Nanobody recognition of killer suppression protein HigA

The target was killer suppression protein HigA from Actinomycetes: MEFGFGRERDAALFNDPRRLRQKYGPRCAEKIEARLAQINAAANLDILCQLPQARCHQLVADRSEQFSLDLEHPLRLIVQVADNPVPRLDDGGIDRSRVQRLIFIEIANTH

The starting nanobody, numbered sequentially like the target, was: EVQLVESGGGLVQPGGSLRLSCAASGFTVDDAYLYWVRQAPGKGLEWVSEIIGDNGYIKYPDSVKGRFTISRDNAKNTLYLQMNSLRPEDTAVYYCAKRREGQIGGGLDYRGQGTLVTVSS

The predicted pose of the binder on its target:
Amino acid sequence: MEFGFGRERDAALFNDPRRLRQKYGPRCAEKIEARLAQINAAANLDILCQLPQARCHQLVADRSEQFSLDLEHPLRLIVQVADNPVPRLDDGGIDRSRVQRLIFIEIANTH
Amino acid sequence: EVQLVESGGGLVQPGGSLRLSCAASGFTVDDAYLYWVRQAPGKGLEWVSEIIGDNGYIKYPDSVKGRFTISRDNAKNTLYLQMNSLRPEDTAVYYCAKRREGQIGGGLDYRGQGTLVTVSS
């Protein structure tokens, strides 16, 4: 899938393995790089969310177009569907099999 | 401290235009995830526009696509919503909002007090 950044400072950070390790530590930086590789390799969001190591979860409420991927506990990689329009099922849910674009949102703690 | 102050609301005829402003402080508008929401009388919040970072990620729902344009002025640290071809169903209180980062589910996004837009003959 395509993976983009809304903020140039995030793009610069993610393209610099030394800065990633400095900011998040070596284990979390390694998992960030693994998740980016998985996103790049997956044909769509449905395939990505079948990967057991990613533990992909759709967020709720006002973040329902966002997904959480596991990093080093307690951190998560938060991404959003970037396809425009968002691919939809008949019930209004996201058609993950047609999602081909994600945007980076943040690395956050999700309790 | 993050603050958002909306302005530019008022009474406008159907087919008219209005530009809302959102003066931001405590952060820079080009380094944030910002959006506009509206609340019609007796209704819930409806998202109407989003701008993410400085890399041109802008989204609209079908209800306003082609009529509304989100933009910002980095020098004034201000977010705008240009509303064209206004309809009576666009009558609402409009809020600008900033995504709270760092902890998902830990708190509400930042939001101003809103500005009223009334579209009526």
């Amino acid at each position: 899938m395509e993976f983009g950044f809304g903020r140039e400072r995030d793009a610069a950070l993610f393209n610099d393995p030394r800065r990633l390790r400095q900011k998040y530590g070596p284990r979390c930086a390694e998992k960030i790089e693994a998740r980016l590789a998985q996103i790049n390799a997956a044909a769509n969001l449905d395939i990505l969310c079948q990967l057991p190591q990613a533990r992909c979860h759709q967020l709720v409420a006002d973040r329902s177009e966002q997904f959480s991927l596991d990093l080093e506990h307690p951190l998560r990689l938060i991404v959003q569907v970037a396809d425009n329009p968002v691919p939809r099922l008949d019930d209004g849910g996201i058609d993950r099999s047609r999602v081909q674009r994600l945007i980076f949102i943040e690395i956050a703690n999700t309790h | 401290e993050v603050q958002l102050v909306e302005s530019g609301g008022g009474l406008v005829q159907p087919g008219g235009s209005l530009r809302l402003s959102c003066a931001a402080s405590g952060f820079t508008v080009d380094d944030a995830y910002l959006y506009w929401v509206r609340q019609a009388p007796g209704k819930g919040l409806e998202w109407v526009s989003e701008i993410i970072g400085d890399n041109g990620y802008i989204k609209y729902p079908d209800s306003v696509k082609g009529r509304f344009t989100i933009s910002r002025d980095n020098a004034k640290n201000t977010l705008y919503l240009q509303m064209n071809s206004l309809r009576p169903e666009d009558t609402a209180v409009y809020y600008c909002a900033k995504r709270r980062e760092g902890q998902i589910g830990g708190g509400l996004d930042y939001r101003g007090q809103g500005t009223l837009v009334t579209v009526s003959s």

All structures and effects on binding were computed, and none was measured.

The first design combined I52Y in CDR2 with Q103L in CDR3 and ranked far worse than its parent, the starting nanobody. Binder I52 had rested against target I103, and binder Q103 had hydrogen-bonded to target H111. The variant could not be placed reliably, so neither crowding by tyrosine nor loss of the amide could be singled out.

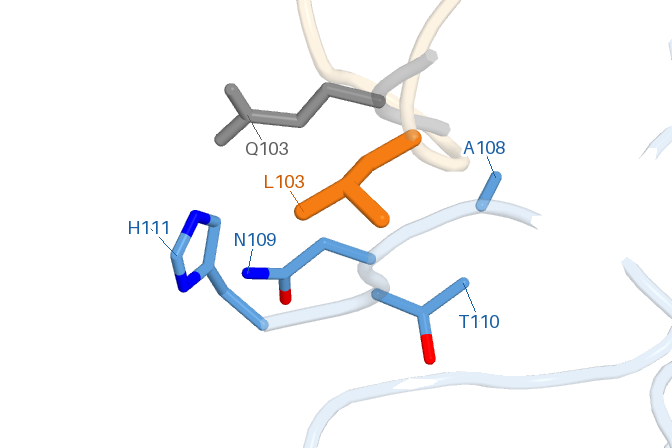
Q103L overlaid on the parent's pose, with the old side chain gray, the new one orange and target residues A108 to H111 blue. Here and below, any dashes link polar atoms that lie close in one sampled model; the text counts only contacts that most of the models share.

The CDR3 mutations R99L and G102L sent computed binding sharply down. R99 had lain near the like charge of target R63, while G102 had used its backbone to bond with target E106 and N109. No dependable complex emerged. Leucine may have disturbed a conformation that needed glycine, although G102L was not tested alone.

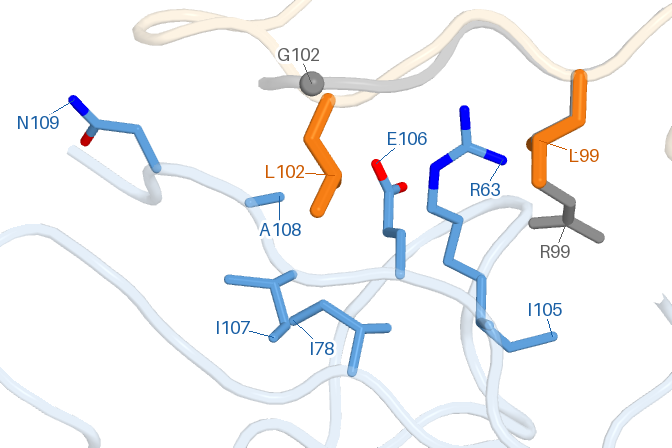
R99L and G102L overlaid on the parent's pose, near target R63, E106 and N109.

N55H and Y57V, both in CDR2, left the ranking about the same and were not kept. Histidine preserved the backbone bond to target G6 and touched E8, but lost asparagine's bond to F5. Valine reached only target I103, whereas tyrosine had also covered F5 and G6. Elsewhere, a new salt bridge from binder R99 to target D62 may have offset contacts lost by binder Y33.

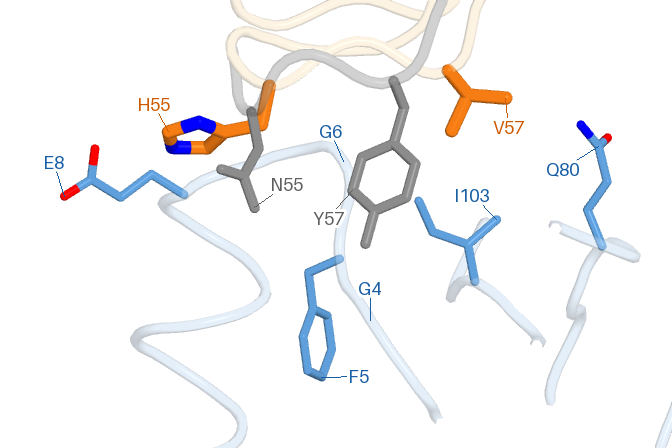
N55H and Y57V with target F5, G6, E8 and I103.

N55I alone was predicted to bind more tightly, and this design became the parent. Isoleucine gave up the hydrogen bond to target F5, kept the backbone bond to G6 and lay along the whole stretch from F5 to E8. Broader packing apparently outweighed the polar contact. Binder Y33 also exchanged its bonds to the target backbone for one to Q80.

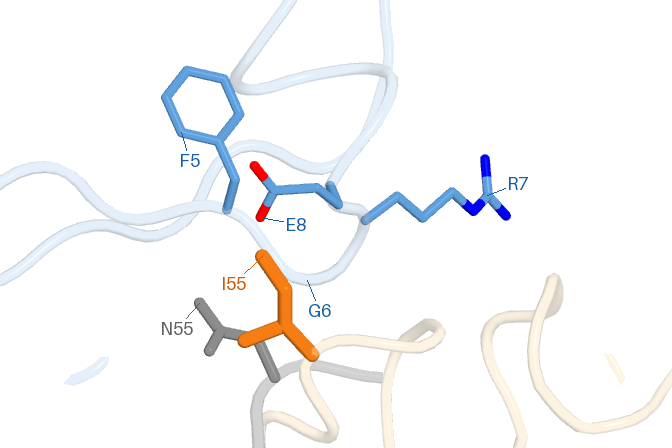
N55I beside target F5, G6, R7 and E8.

Adding I52L and Y57F in CDR2 raised computed binding, and both were carried forward. Leucine settled against target I103, which isoleucine had only grazed in the parent. Phenylalanine retained tyrosine's contacts with target A82 and I103, suggesting that this nonpolar patch had no need of the hydroxyl. Binder Y33 returned to target R7 and the I105 backbone. The gain could not be assigned to either mutation alone.

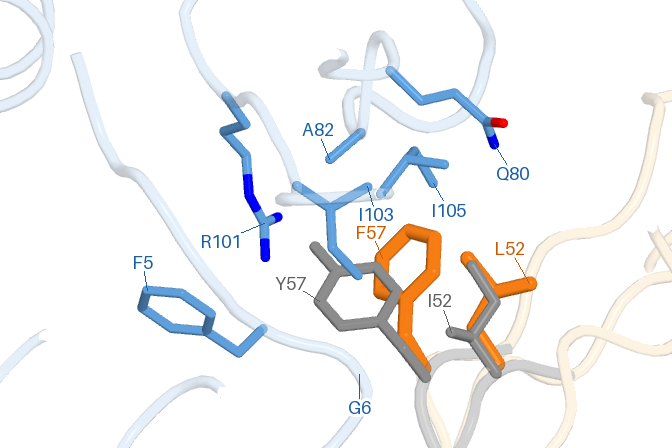
I52L and Y57F with target A82, I103 and I105.

With G53S in CDR2, the design ranked far worse. Glycine had made only glancing contact with target G6 and R7, and the serine variant had no reliable placement. The contacts did not explain the loss, though the loop may have required glycine's small size or backbone freedom.

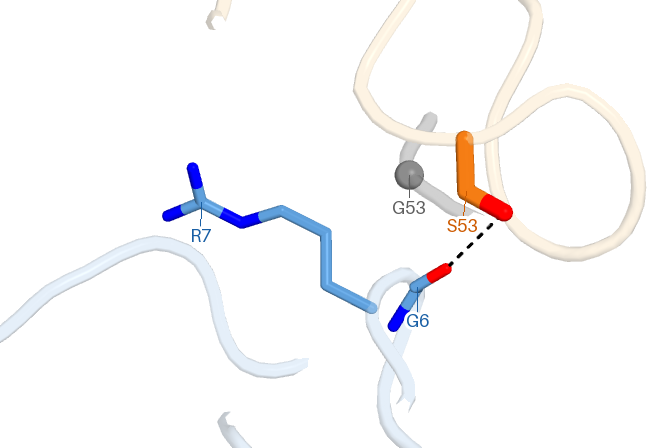
G53S beside target G6 and R7.

L52R in CDR2 was predicted to be severely damaging. Leucine had leaned on target I103, and no convincing binding mode was found with arginine. A long, charged side chain probably suited this hydrophobic site poorly, since burying a charge without a partner is costly.

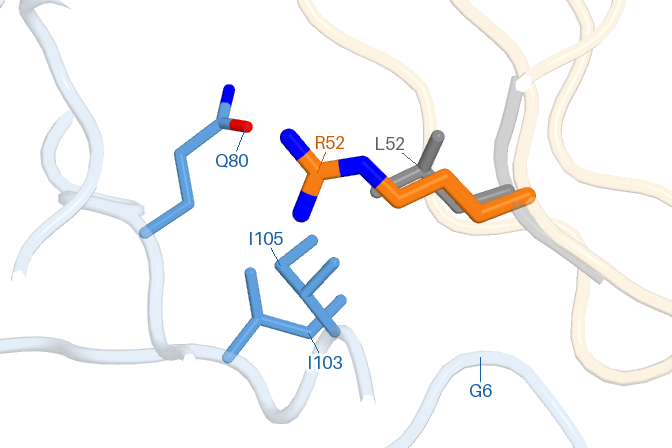
L52R with target G6, Q80, I103 and I105.

The CDR3 mutation I104V was predicted to be tolerated, leaving the ranking about level and the parent in place. Both residues touched target I78 and bonded to the N109 backbone. Valine traded contacts with target R76 and A108 for L59, T110 and a backbone bond to R63, so this site seemed to accept either β-branched side chain.

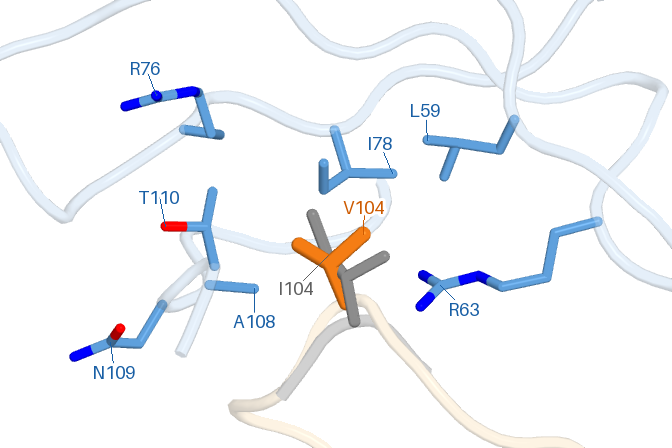
I104V among target L59, R63, I78, N109 and T110.

The reversion L52I, paired with G107W in CDR3, lowered computed binding. Isoleucine lost leucine's packing against target I103, while tryptophan reached target D62 from a position that had lacked a steady partner. The result was consistent with a preference for leucine at 52, but the bulky tryptophan could also have contributed.

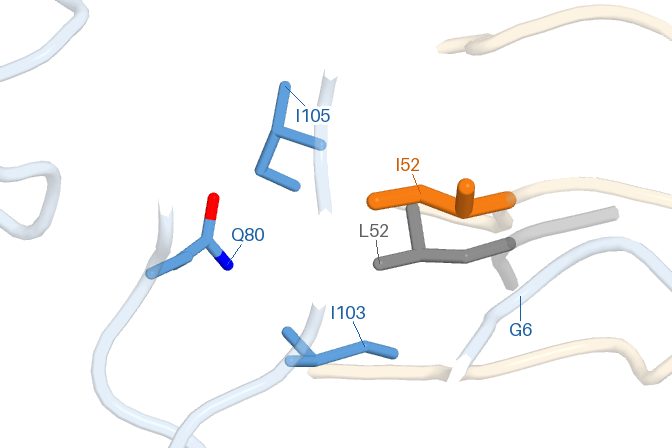
L52I with target G6, I103 and I105.

A design carrying I55R in CDR2 and R99F in CDR3 was predicted to bind far more weakly. It replaced the isoleucine that had covered target F5 to E8 and removed a positive charge near target R63. Any relief of repulsion was evidently insufficient, and without a trustworthy structure the two effects could not be separated.

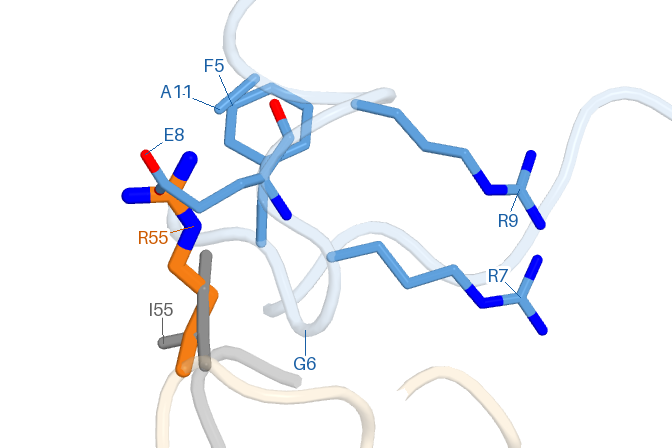
I55R overlaid on the parent's pose, beside target F5 to R9.

I55N restored the original CDR2 residue and ranked worse. Isoleucine had run along target F5 to E8 and bonded to G6 through its backbone, whereas asparagine now held no lasting contact. This supported the inference that nonpolar packing helped seat the loop.

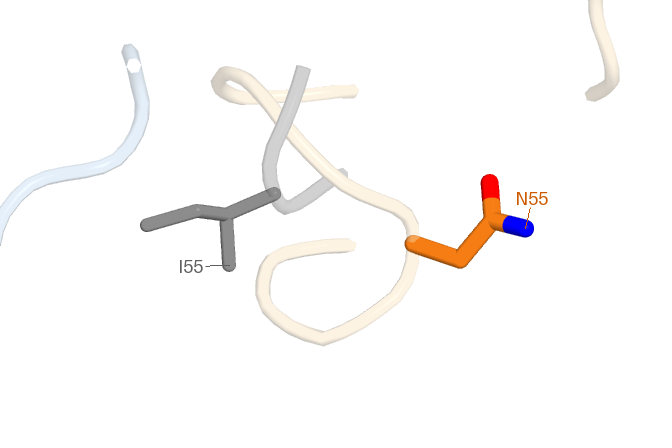
I55N, with the parent overlaid on the new pose and no target residue near enough to draw.

Computed binding went down with K59H, at the end of CDR2. Lysine had formed a salt bridge with target E65, bonded to the V81 backbone and touched N84. Histidine kept only the N84 contact, probably because it was shorter and largely uncharged.

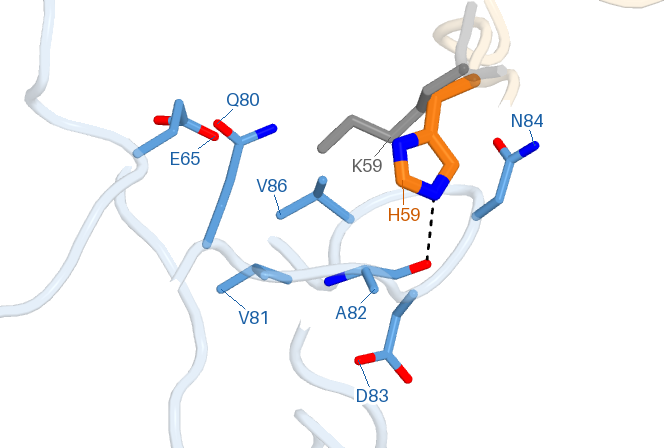
K59H with target E65, V81 and N84.

D54E in CDR2 and G106N in CDR3 together ranked far worse. Glutamate kept the backbone bond to target G6, but lost aspartate's bond to the E8 backbone and brought its charge near the E8 carboxylate. Binder G106 had just brushed target H111, and asparagine found no stable partner. Repulsion from the longer acid was one plausible cause, and loss of the glycine another.

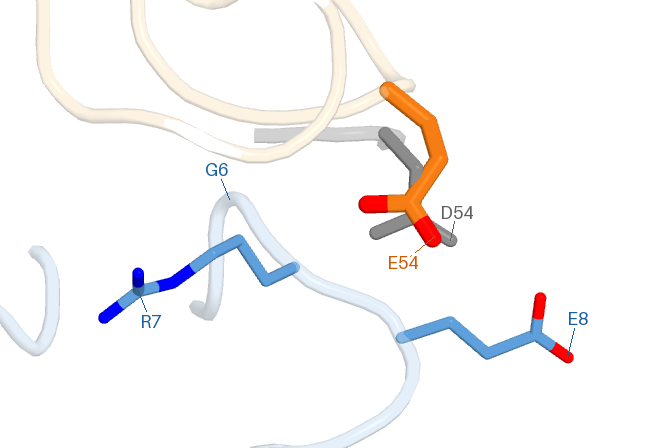
D54E beside target G6, R7 and E8.

The CDR3 pair Q103L and G105Y caused a large fall in computed binding. In the parent, Q103 had only skimmed target A108, N109 and H111, and G105 only H111. Such light contacts explained little, and the variant's position was uncertain. An altered loop shape may have been responsible.

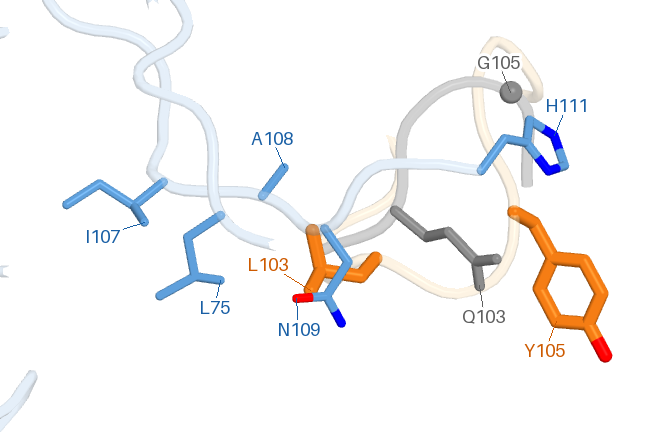
Q103L and G105Y overlaid on the parent's pose, near target A108, N109 and H111.

R100G with I104L, also in CDR3, was predicted to be damaging. Binder position 100 made little contact before or after. Leucine at 104 preserved the backbone bond to target N109 but lost the packing against R76, I78 and A108. Given the tolerance of valine, β-branching may have mattered, although the new glycine could also have loosened the loop.

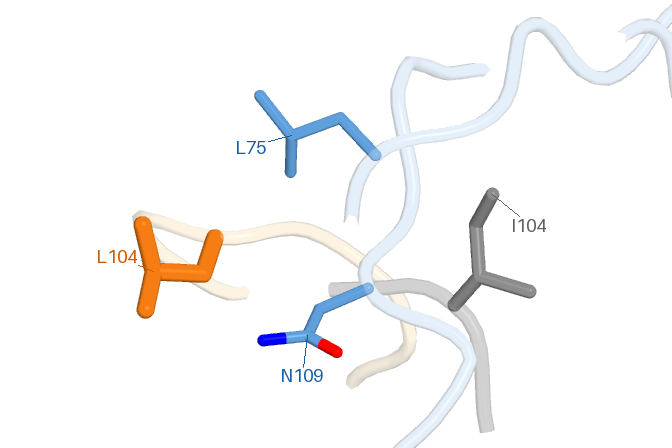
I104L, with the parent overlaid on the new pose, near target L75 and N109.

Combining A32I in CDR1 with G106Y in CDR3 gave a design that ranked far worse. The original residues had lain at the fringes of target R7 and H111, respectively. No credible complex was obtained, so crowding by the larger side chains remained a conjecture.

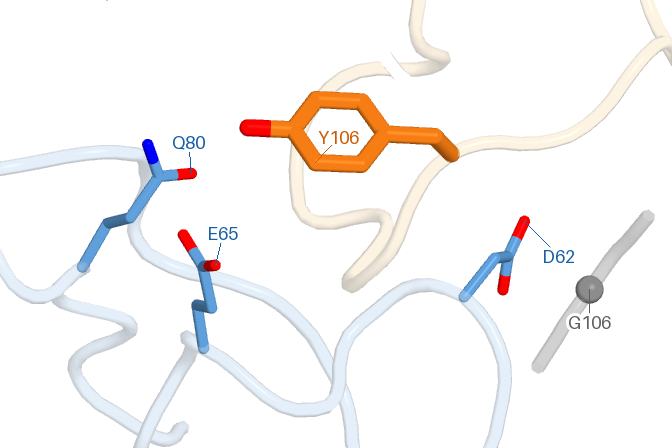
G106Y overlaid on the parent's pose, near target D62, E65 and Q80.

Y35R in CDR1 and R99L in CDR3 were together predicted to be advantageous, and both were kept. Y35 had lacked a steady partner, whereas arginine formed a salt bridge with target E65 and bonded to the target D62 backbone. Leucine at 99 replaced a like-charge approach to target R63 with packing. Binder I104 lost its backbone bond to target N109, but binder D31, W47 and Q103 gained polar contacts with target R7, E65 and R63, respectively. Better charge matching probably helped, though neither mutation was tested alone.

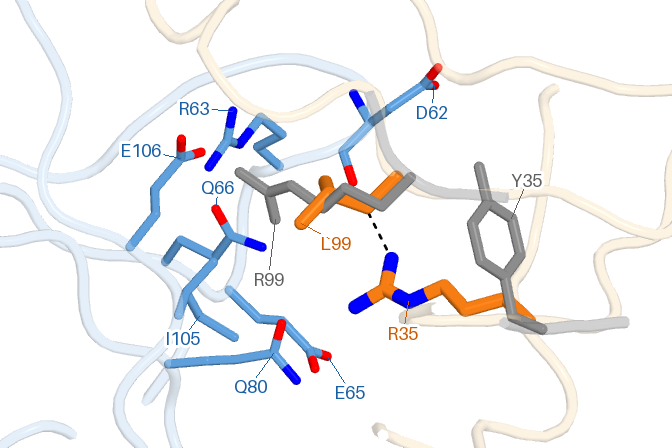
Y35R and R99L with target D62, R63 and E65.

This design, carrying Y35R, I52L, N55I, Y57F and R99L, was the best overall. It ranked far better than the starting nanobody, and its interface was predicted with confidence.

Its sequence was: EVQLVESGGGLVQPGGSLRLSCAASGFTVDDAYLRWVRQAPGKGLEWVSEILGDIGFIKYPDSVKGRFTISRDNAKNTLYLQMNSLRPEDTAVYYCAKLREGQIGGGLDYRGQGTLVTVSS

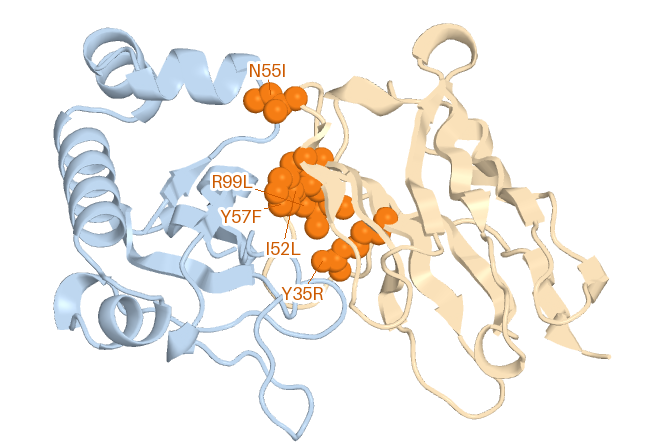
The final complex, with the target pale blue, the binder pale orange and the mutated side chains as orange spheres.

The predictions favored a binder with hydrophobic CDR2 side chains: isoleucine at 55 along target F5 to E8, leucine at 52 against target I103, and phenylalanine at 57 over target A82 and I103. Around these they favored complementary charges, with binder R35 and K59 facing target E65, and binder D31 and E101 facing target R7. Binder Y33 and D54 supplied hydrogen bonds to the target backbone. In CDR3, the preferred arrangement placed isoleucine or valine at 104 against target I78 and, together with binder R35, leucine at 99 beside target R63.

The predictions argued most directly against arginine at binder position 52, serine at 53, asparagine at 55 and histidine at 59. Less certainly, because the mutations came in pairs, they also disfavored a longer acid at 54, leucine at 103 or 104, and larger residues in place of the CDR3 glycines at 102 and 105 to 107.